# Mutating a nanobody against ribonuclease P protein component 1

The target is ribonuclease P protein component 1 from Nitrososphaerota.

Target sequence, possibly a single domain of the protein: MKEVLKKTMITPKNILSHELIGLSATIITSPQPTILGLSGTIIFETKNMLTLRTSAGPKKISKISAEKMRVLLPSSACFIRGPSLIGRPEDRVARTH

Starting nanobody (VHH), numbered sequentially along the chain: EVQLVESGGGLVQPGGSLRLSCAASGFTVSTYNMGWFRQAPGQEREFVALILSIDGFPDYEDSAKGRFTISRDNAKNTVYLQMNSLKPEDTGVYFCAAIRFDPRTANNKVYWGQGTQVTVSS

Modelled complex:
Amino acid sequence: MKEVLKKTMITPKNILSHELIGLSATIITSPQPTILGLSGTIIFETKNMLTLRTSAGPKKISKISAEKMRVLLPSSACFIRGPSLIGRPEDRVARTH
Amino acid sequence: EVQLVESGGGLVQPGGSLRLSCAASGFTVSTYNMGWFRQAPGQEREFVALILSIDGFPDYEDSAKGRFTISRDNAKNTVYLQMNSLKPEDTGVYFCAAIRFDPRTANNKVYWGQGTQVTVSS
């Protein structure tokens, strides 16, 4: 039972349908130089926004303006386009079922 | 006190190469996220490349991948953009940017150079 509850590990293949809270992310492409290179832990997500905990506190970022993010996974890094995450997190994660 | 001076622009034929330099003073380039943007006449300034402060990871806009390489030389306090296989669409003024999070405003502070002209034409 507990071995079966060893969950599907987040991977580059399943990240768009996985919970993102707790992952480290860096904005690597944006039309807004004011957020380029911004890095932090994802601590909150809504339909259109992500909140990153940065070294100077929480920063709310539009998913659209984060054109490409580097997200750190346990054994790899993954690249996500912010527009592909648009939608409520509960709806996005539930669609894999 | 923060200054960025771009150089290395010029006129080049399609398929040619140029190496842009961004010499920094007033700060250490390795402590900033460093980037390149370009602006064609009548267009907005567009992202070209970024090198992250924390680990030196480079990233590029899609059309630059495989042709351009951003790098930094900490000893010279300089960031480079090696541009290969240049196309007429790469023509524009190239700006160096130094980017660092400012906790007082909760936004990045961005410092710009004055730009260097790159012209790709036969």
């Amino acid at each position: 039972m507990k071995e079966v509850l060893k969950k599907t590990m987040i991977t580059p293949k399943n990240i768009l349908s996985h919970e993102l809270i707790g992952l480290s992310a860096t904005i690597i492409t944006s039309p807004q130089p004011t957020i380029l290179g911004l890095s932090g832990t994802i601590i909150f997500e809504t339909k259109n926004m992500l909140t990153l905990r940065t070294s100077a506190g929480p920063k709310k970022i539009s998913k659209i303006s984060a054109e490409k993010m580097r997200v750190l996974l346990p054994s790899s890094a993954c690249f996500i386009r912010g527009p592909s995450l648009i939608g409520r997190p509960e709806d996005r994660v539930a669609r894999t079922h | 006190e923060v200054q960025l001076v771009e150089s290395g622009g010029g006129l080049v034929q399609p398929g040619g190469s140029l190496r842009l330099s961004c010499a920094a003073s007033g700060f250490t380039v390795s402590t900033y996220n460093m980037g390149w943007f370009r602006q064609a006449p009548g267009q907005e300034r567009e992202f070209v490349a970024l090198i992250l402060s924390i680990d030196g990871f480079p990233d590029y806009e899609d059309s630059a991948k495989g042709r351009f390489t951003i790098s930094r030389d900490n000893a010279k306090n300089t960031v480079y953009l090696q541009m290969n296989s240049l196309k007429p669409e790469d023509t524009g003024v190239y700006f160096c940017a130094a980017i660092r999070f400012d906790p007082r405003t909760a936004n990045n502070k961005v410092y710009w150079g004055q730009g260097t002209q790159v012209t790709v034409s036969s």

All structures and changes in binding described here come from computation, not from measurement.

## Y32F

The first candidate carries Y32F in the binder's CDR1, and is about as likely to bind as the starting design, by the model. The mutation removes a hydroxyl and keeps the aromatic ring. Neither version can be placed reliably on the target, so there are no contacts to compare. The starting design remains the best design so far.

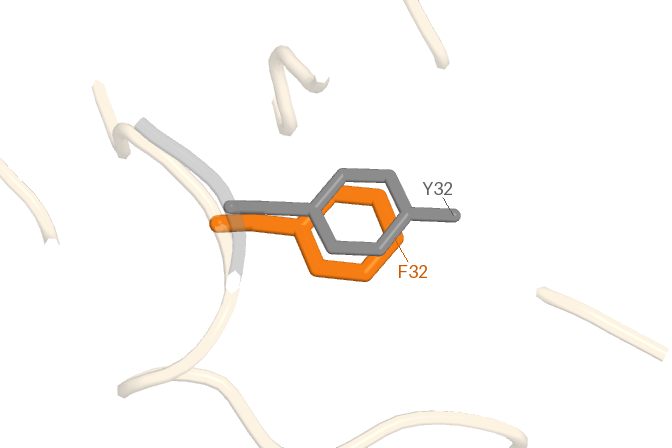
Y32F, with the old side chain in gray and the new one in orange; target residues, blue in close-ups, are too distant to appear here. Here and below, any dashes link polar atoms that lie close in one sampled model; a bond that most other predictions lack is treated as absent in the text.

## I99L

I99L, in CDR3, is expected to help a great deal. With isoleucine the nanobody has no dependable position on the target, whereas with leucine it settles into place, the new side chain resting against target L36. The two residues are equal in size and similarly hydrophobic, but isoleucine branches next to the backbone and leucine one carbon farther out, so the gain probably comes from shape. The mutation is carried forward.

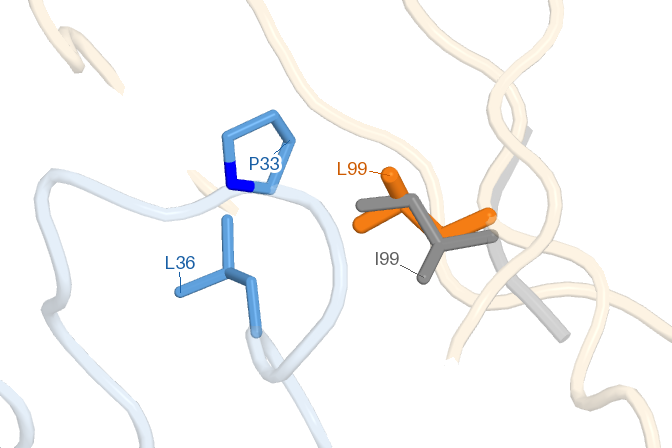
I99L beside target P33 and L36.

## N107G

With N107G in CDR3, the nanobody is more likely to bind, by the model. The asparagine lies against target T34 and hydrogen bonds to target K59, while glycine only grazes target T34 and L38. Other parts of the loop gain contacts, however: binder F101 meets target T54, and the backbone of binder T105 forms a hydrogen bond to target K59. Glycine's small size and flexible backbone may let the whole loop sit better. N107G is kept.

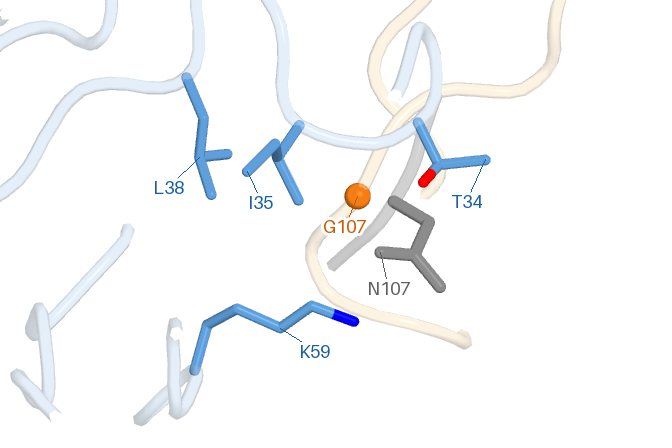
N107G with target T34, I35, L38 and K59.

## T28P

The CDR1 mutation T28P is expected to make little difference. Neither threonine nor proline keeps up any contact with the target. Proline restricts the backbone, but this part of the binder seems to tolerate that without benefiting, and the best design so far retains T28.

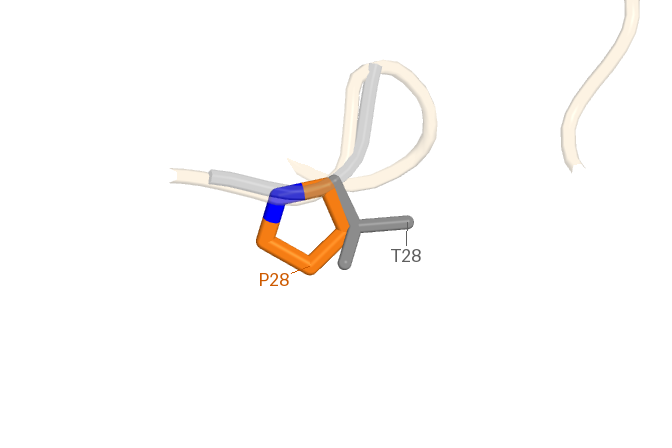
T28P, with no target residue near enough to draw.

## D55Y

By the model, D55Y in CDR2 leaves the nanobody much less likely to bind. The aspartate forms a salt bridge with target R70, and with tyrosine in its place the complex can no longer be modelled with confidence. Tyrosine is both neutral and much larger, so the lost charge pairing, the added bulk or both could be responsible. The binder keeps D55.

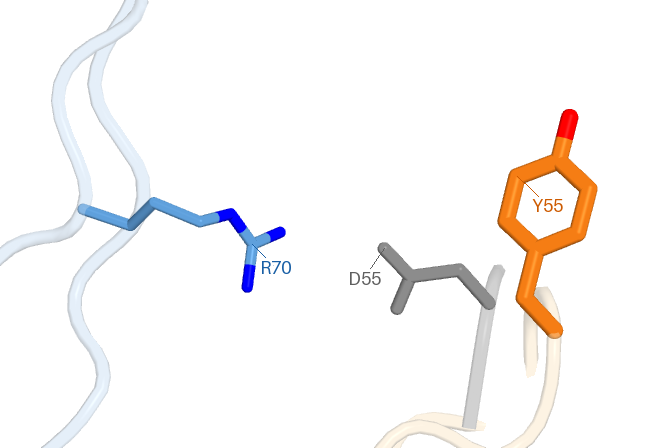
D55Y next to target R70.

## Y32I, S53A and R100E

This candidate combines Y32I in CDR1, S53A in CDR2 and R100E in CDR3, and together they are expected to help. None of these positions makes lasting contact with the target before or after, so the contacts do not explain the gain. An effect on loop shape or overall charge is possible, but no single mutation can be credited. All three enter the best design so far.

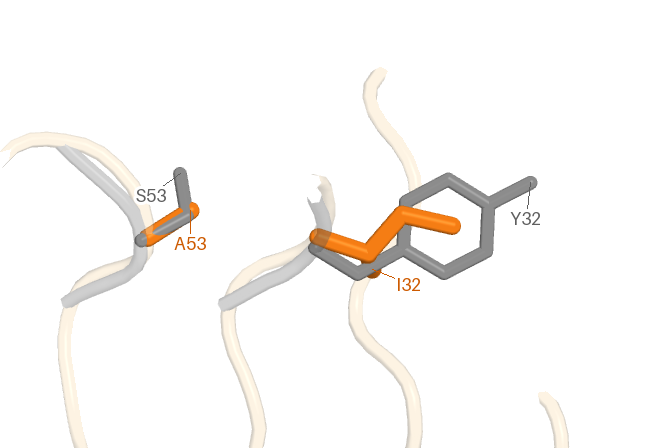
Y32I and S53A, with no target residue within drawing distance.

## G107Y

G107Y, in CDR3, is expected to hurt. Glycine makes only glancing contact with target T34, L38 and K59, whereas tyrosine presses against target T34, I35 and K59 and hydrogen bonds to that lysine. Meanwhile, binder F101 loses its contact with target T54. As with asparagine, a side chain here makes contacts of its own but appears to compromise the fit of the rest of the loop. Glycine stays.

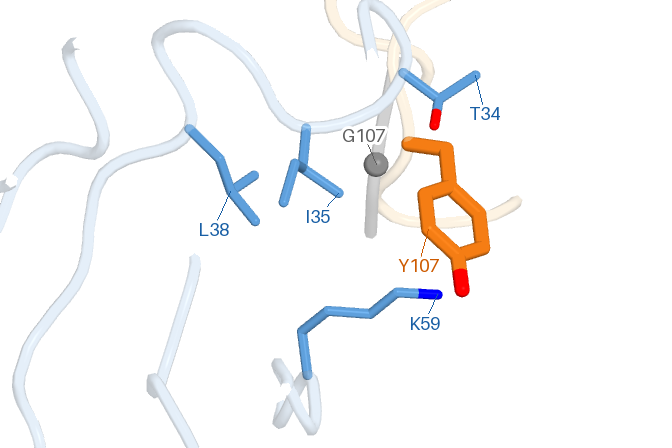
G107Y among target T34, I35, L38 and K59.

## L52T, F57V and T105Q

A candidate with L52T and F57V in CDR2 and T105Q in CDR3 is far less likely to bind, by the model. Beforehand, binder L52 rests on target T26, binder F57 lies against target R70 and F79, and the backbone of binder T105 hydrogen bonds to target K59. Afterwards, no reliable arrangement emerges. Shrinking the hydrophobic CDR2 side chains is a plausible cause, although the three effects cannot be separated. None of the mutations is kept.

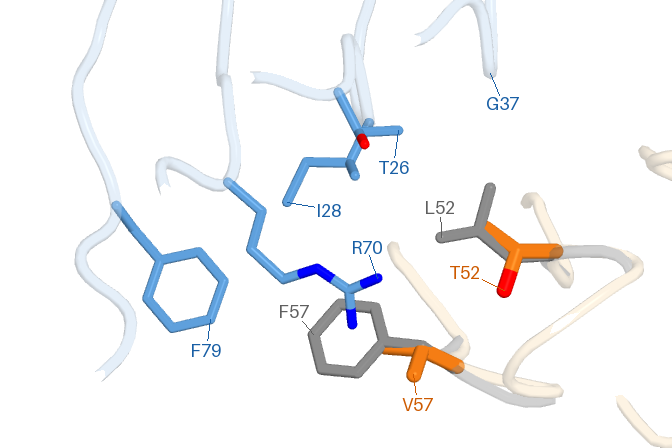
F57V and L52T, with the variant laid onto the earlier design's pose, near target T26, I28, G37, R70 and F79.

## V110K

V110K, toward the end of CDR3, is expected to hurt badly. Valine sits against target P33 and T34, and with lysine the nanobody's placement becomes uncertain. A compact nonpolar side chain suits a proline ring and a threonine methyl group, while a long, charged one probably cannot fit there and keep its charge in water. The binder retains V110.

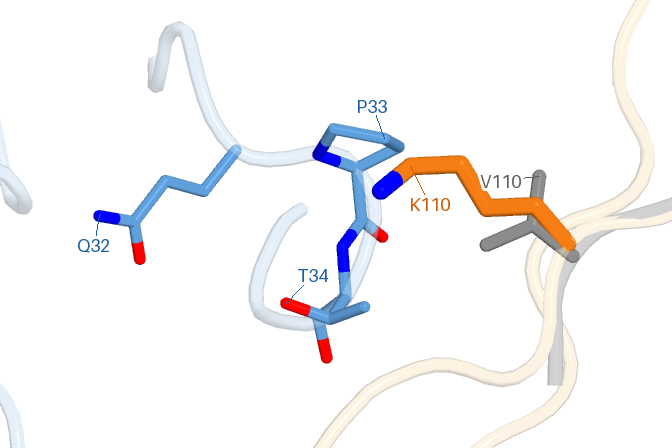
V110K superimposed on the earlier design's pose, with target Q32, P33 and T34.

## T28P, I32L and F101L

Making T28P and I32L in CDR1 along with F101L in CDR3 is expected neither to help nor to hurt. The CDR1 positions still have no persistent contact with the target. Binder F101 touches target L38, T54 and A56; leucine retains only the contact with target A56, which binder A106 now also reaches. The aromatic ring thus seems dispensable in this combination, perhaps because the loop compensates. The best design so far is unchanged.

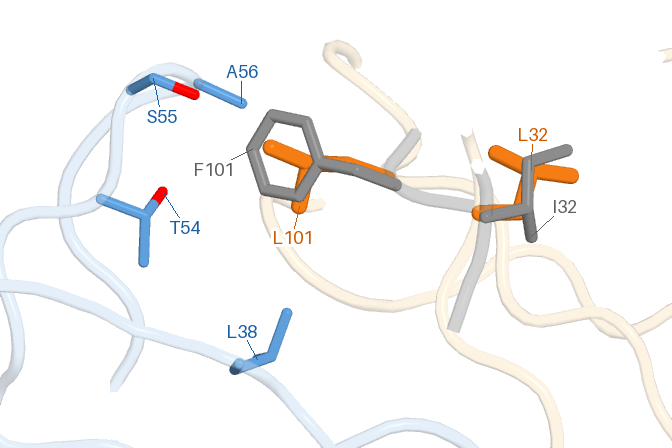
F101L and I32L, with target L38, T54, S55 and A56.

## L52R

The model makes the candidate with L52R, in CDR2, much less likely to bind. Leucine contacts T26 on a target strand, and the arginine variant finds no convincing position. Arginine is longer and carries a charge that is costly to bury, and it may also be repelled by target R70 nearby. Leucine is retained.

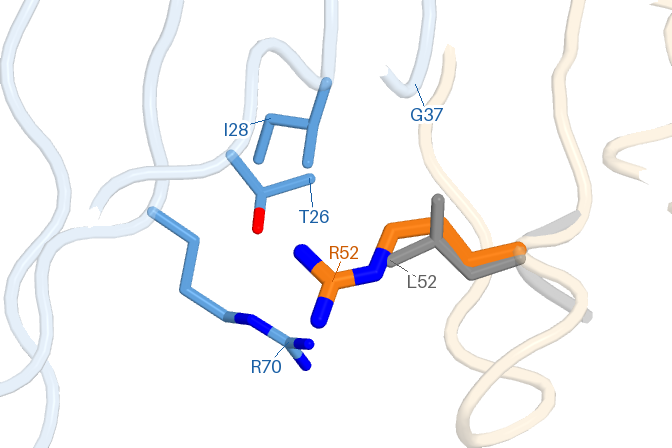
L52R placed onto the earlier design's pose, with target T26, I28, G37 and R70.

## D59Y, T105Q and A106E

Together, D59Y in CDR2 and T105Q and A106E in CDR3 are expected to hurt severely. Binder D59 lies against target I28 and K68, hydrogen bonds to target T29 and forms a salt bridge with target K68. Binder T105, through its backbone, and binder A106 both engage target K59. The mutated nanobody cannot be positioned with confidence. Losing the aspartate's polar interactions could account for this, but the CDR3 mutations may contribute too. All three are dropped.

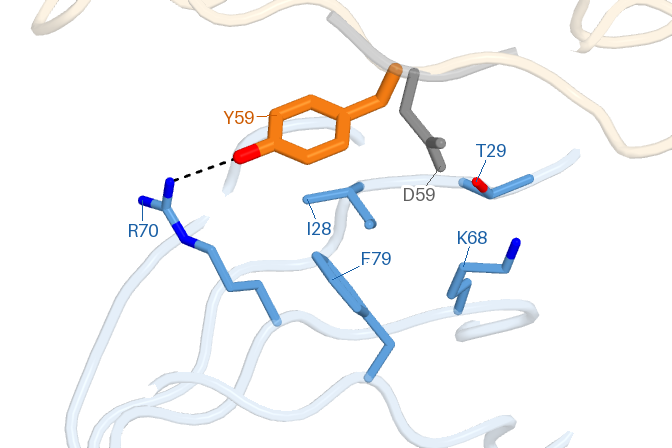
D59Y with target I28, T29, K68, R70 and F79.

## N108S

With N108S in CDR3, binding is far less likely, by the model. The asparagine side chain hydrogen bonds to the backbone of target P33, T34 and L36. Serine preserves the bond to target L36, along with the packing and the backbone-to-backbone bond at target T34, but loses the side-chain bonds to target P33 and T34. Its short hydroxyl apparently cannot span this target loop as an amide can. The binder keeps N108.

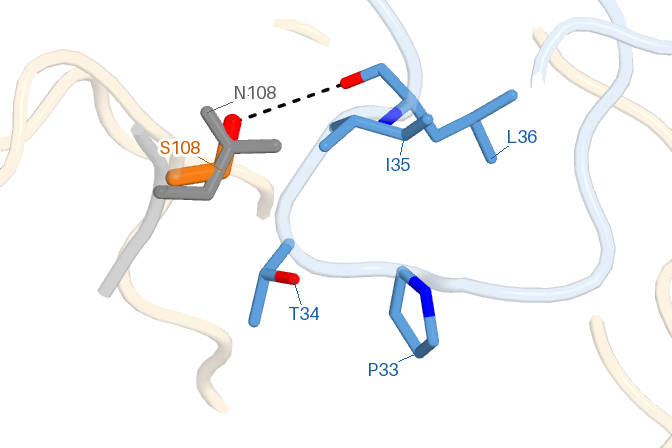
N108S alongside target P33, T34, I35 and L36.

## F57L

F57L, in CDR2, is expected to hurt. Phenylalanine lies against target R70 and F79, while leucine merely brushes the arginine. Binder D59 also loses its hydrogen bond to target T29. A broad, flat ring suits arginine and aromatic neighbors, and it may steady the adjoining part of CDR2 as well. The mutation is not carried forward.

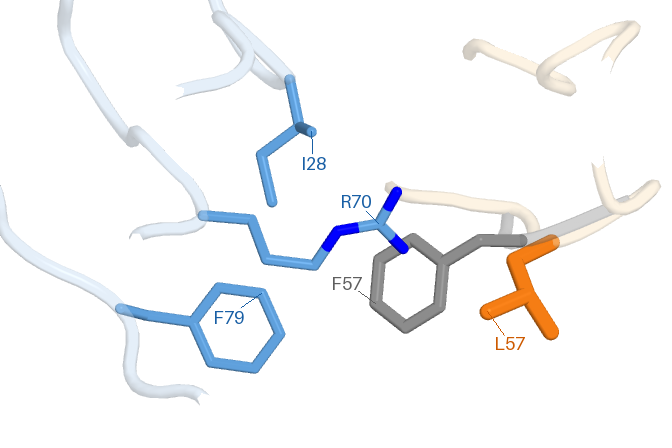
F57L near target I28, R70 and F79.

## G107P

The candidate carrying G107P in CDR3 is much less likely to bind, by the model. Glycine only skims target T34, L38 and K59, yet replacing it with proline leaves no trustworthy model of the complex. Asparagine, tyrosine and proline all fare worse than glycine here, which suggests that the loop needs either very little bulk or a backbone conformation that glycine adopts most easily. Binder G107 stays.

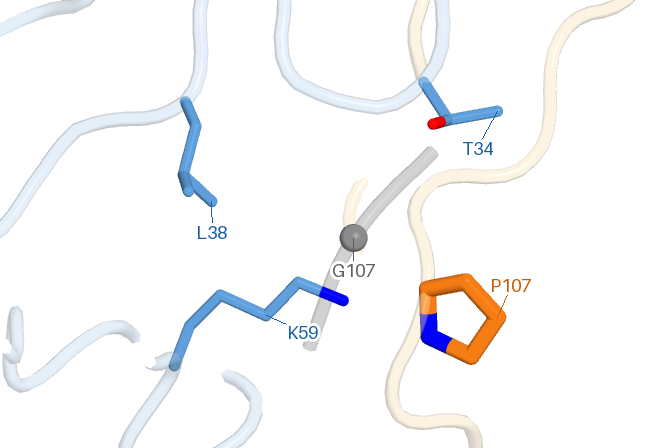
G107P with target T34, L38 and K59.

## L99I

L99I restores the starting residue in CDR3 and is expected to hurt greatly. In the best design so far, leucine contacts both P33 and L36 of the target. Isoleucine reaches only target L36, and the hydrogen bond from the backbone of binder T105 to target K59 disappears. The position of the branch seems to matter for both local packing and the set of the loop, even with the other retained mutations present. Leucine is kept.

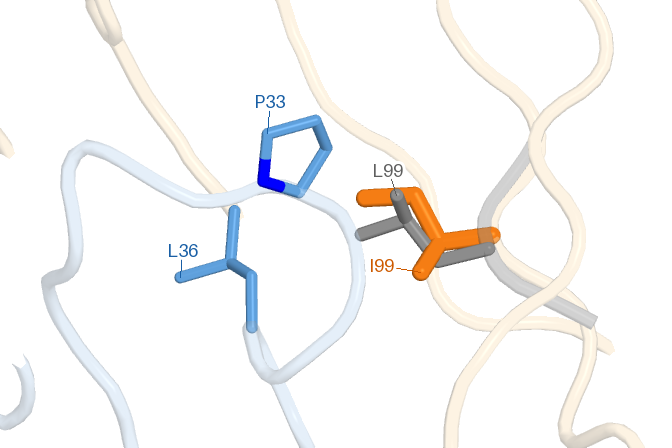
L99I next to target P33 and L36.

## L50W

By the model, L50W in CDR2 makes binding far less likely. Leucine nestles against target I28 and L36, whereas the tryptophan variant has no well-defined placement. Both side chains are hydrophobic, so the likely problem is size: an indole ring may hold the two surfaces apart where leucine lets them meet. The binder retains L50.

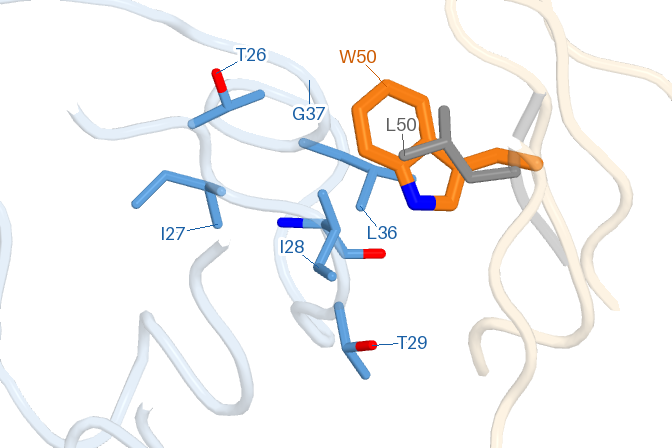
L50W overlaid on the earlier design's pose, with target T26, I27, I28, T29, L36 and G37.

## L99R

The CDR3 mutation L99R is expected to hurt a great deal. Leucine's nonpolar contacts with target P33 and L36 give way to a complex that cannot be predicted reliably. Those target side chains offer nothing to balance arginine's charge. Taken with the isoleucine result, this suggests that the site needs both hydrophobicity and a particular shape. Binder L99 remains.

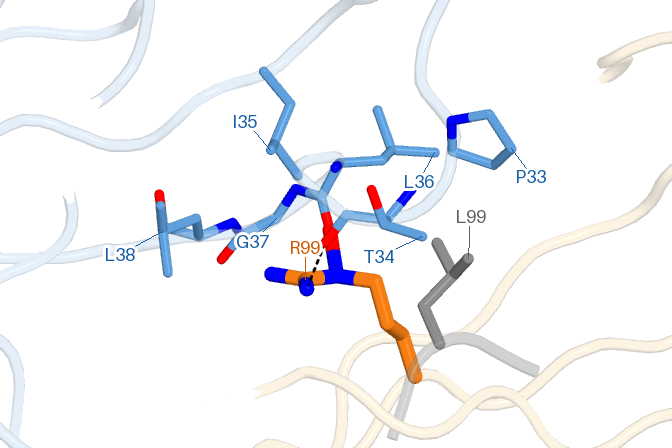
L99R with target P33, T34, I35, L36, G37 and L38.

## A53S, F57I and L99I

Combining A53S and F57I in CDR2 with L99I in CDR3 gives a candidate that is much less likely to bind, by the model. Binder A53 has no regular partner on the target, but binder F57 contacts target R70 and F79, and binder L99 contacts target P33 and L36. After the mutations, the nanobody's position is unresolved. L99I is very unfavorable alone and could be enough to explain this; the share of the other two is unknown. None is kept.

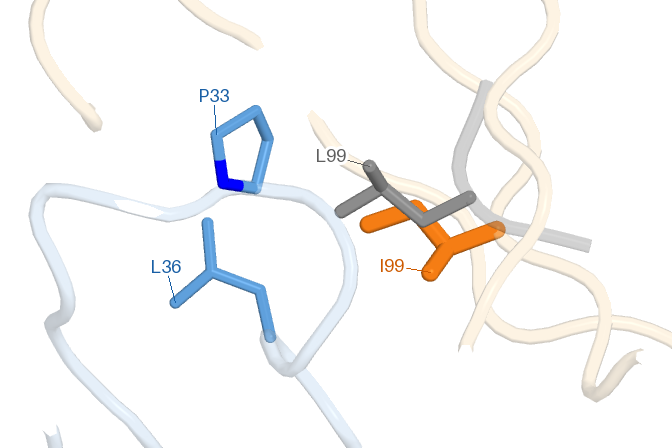
L99I shown with target P33 and L36.

## The design with Y32I, S53A, I99L, R100E and N107G

The best design overall carries these five mutations. By the model, it is far more likely to bind than the starting nanobody, and its interface is predicted with confidence.

Final sequence: EVQLVESGGGLVQPGGSLRLSCAASGFTVSTINMGWFRQAPGQEREFVALILAIDGFPDYEDSAKGRFTISRDNAKNTVYLQMNSLKPEDTGVYFCAALEFDPRTAGNKVYWGQGTQVTVSS

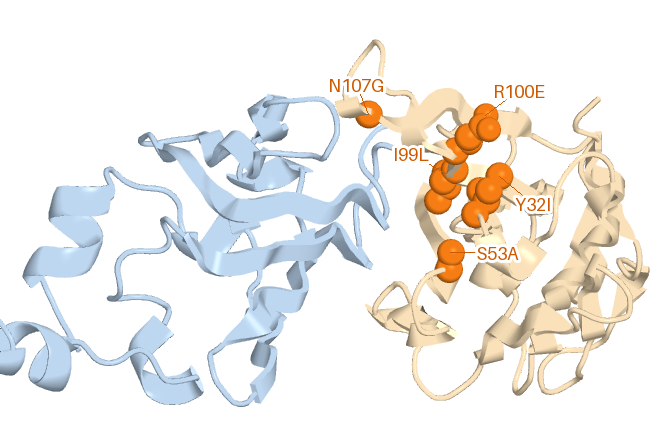
The whole final complex, with the target in pale blue, the binder in pale orange and the side chains that differ from the start as orange spheres.

## What this target wants from a binder

The predictions favor closely fitted hydrophobic side chains around target P33 and L36 and along the strand bearing target T26 and I28. On the binder, that means leucine at 99, 50 and 52 and valine at 110. Positive residues at 52, 99 or 110, tryptophan at 50 and even isoleucine at 99 are best avoided. Binder framework residues F37, F47 and W112 add to this surface, although no candidate tests them.

Around that patch, the predictions favor specific partners. Acidic binder residues at 55 and 59 pair with target R70 and K68, respectively, though the evidence for 59 comes only from a combined candidate. An aromatic ring at binder 57 suits target R70 and F79 better than leucine does. Binder 108 calls for asparagine, whose amide bonds to the backbone of the target loop from P33 to L36.

At binder 107, the predictions favor glycine, which appears to let the rest of CDR3 reach target T54 and K59. Larger residues there are expected to hurt even when they add contacts of their own. Binder positions 28 and 32, and perhaps 101, look more tolerant of the mutations tried.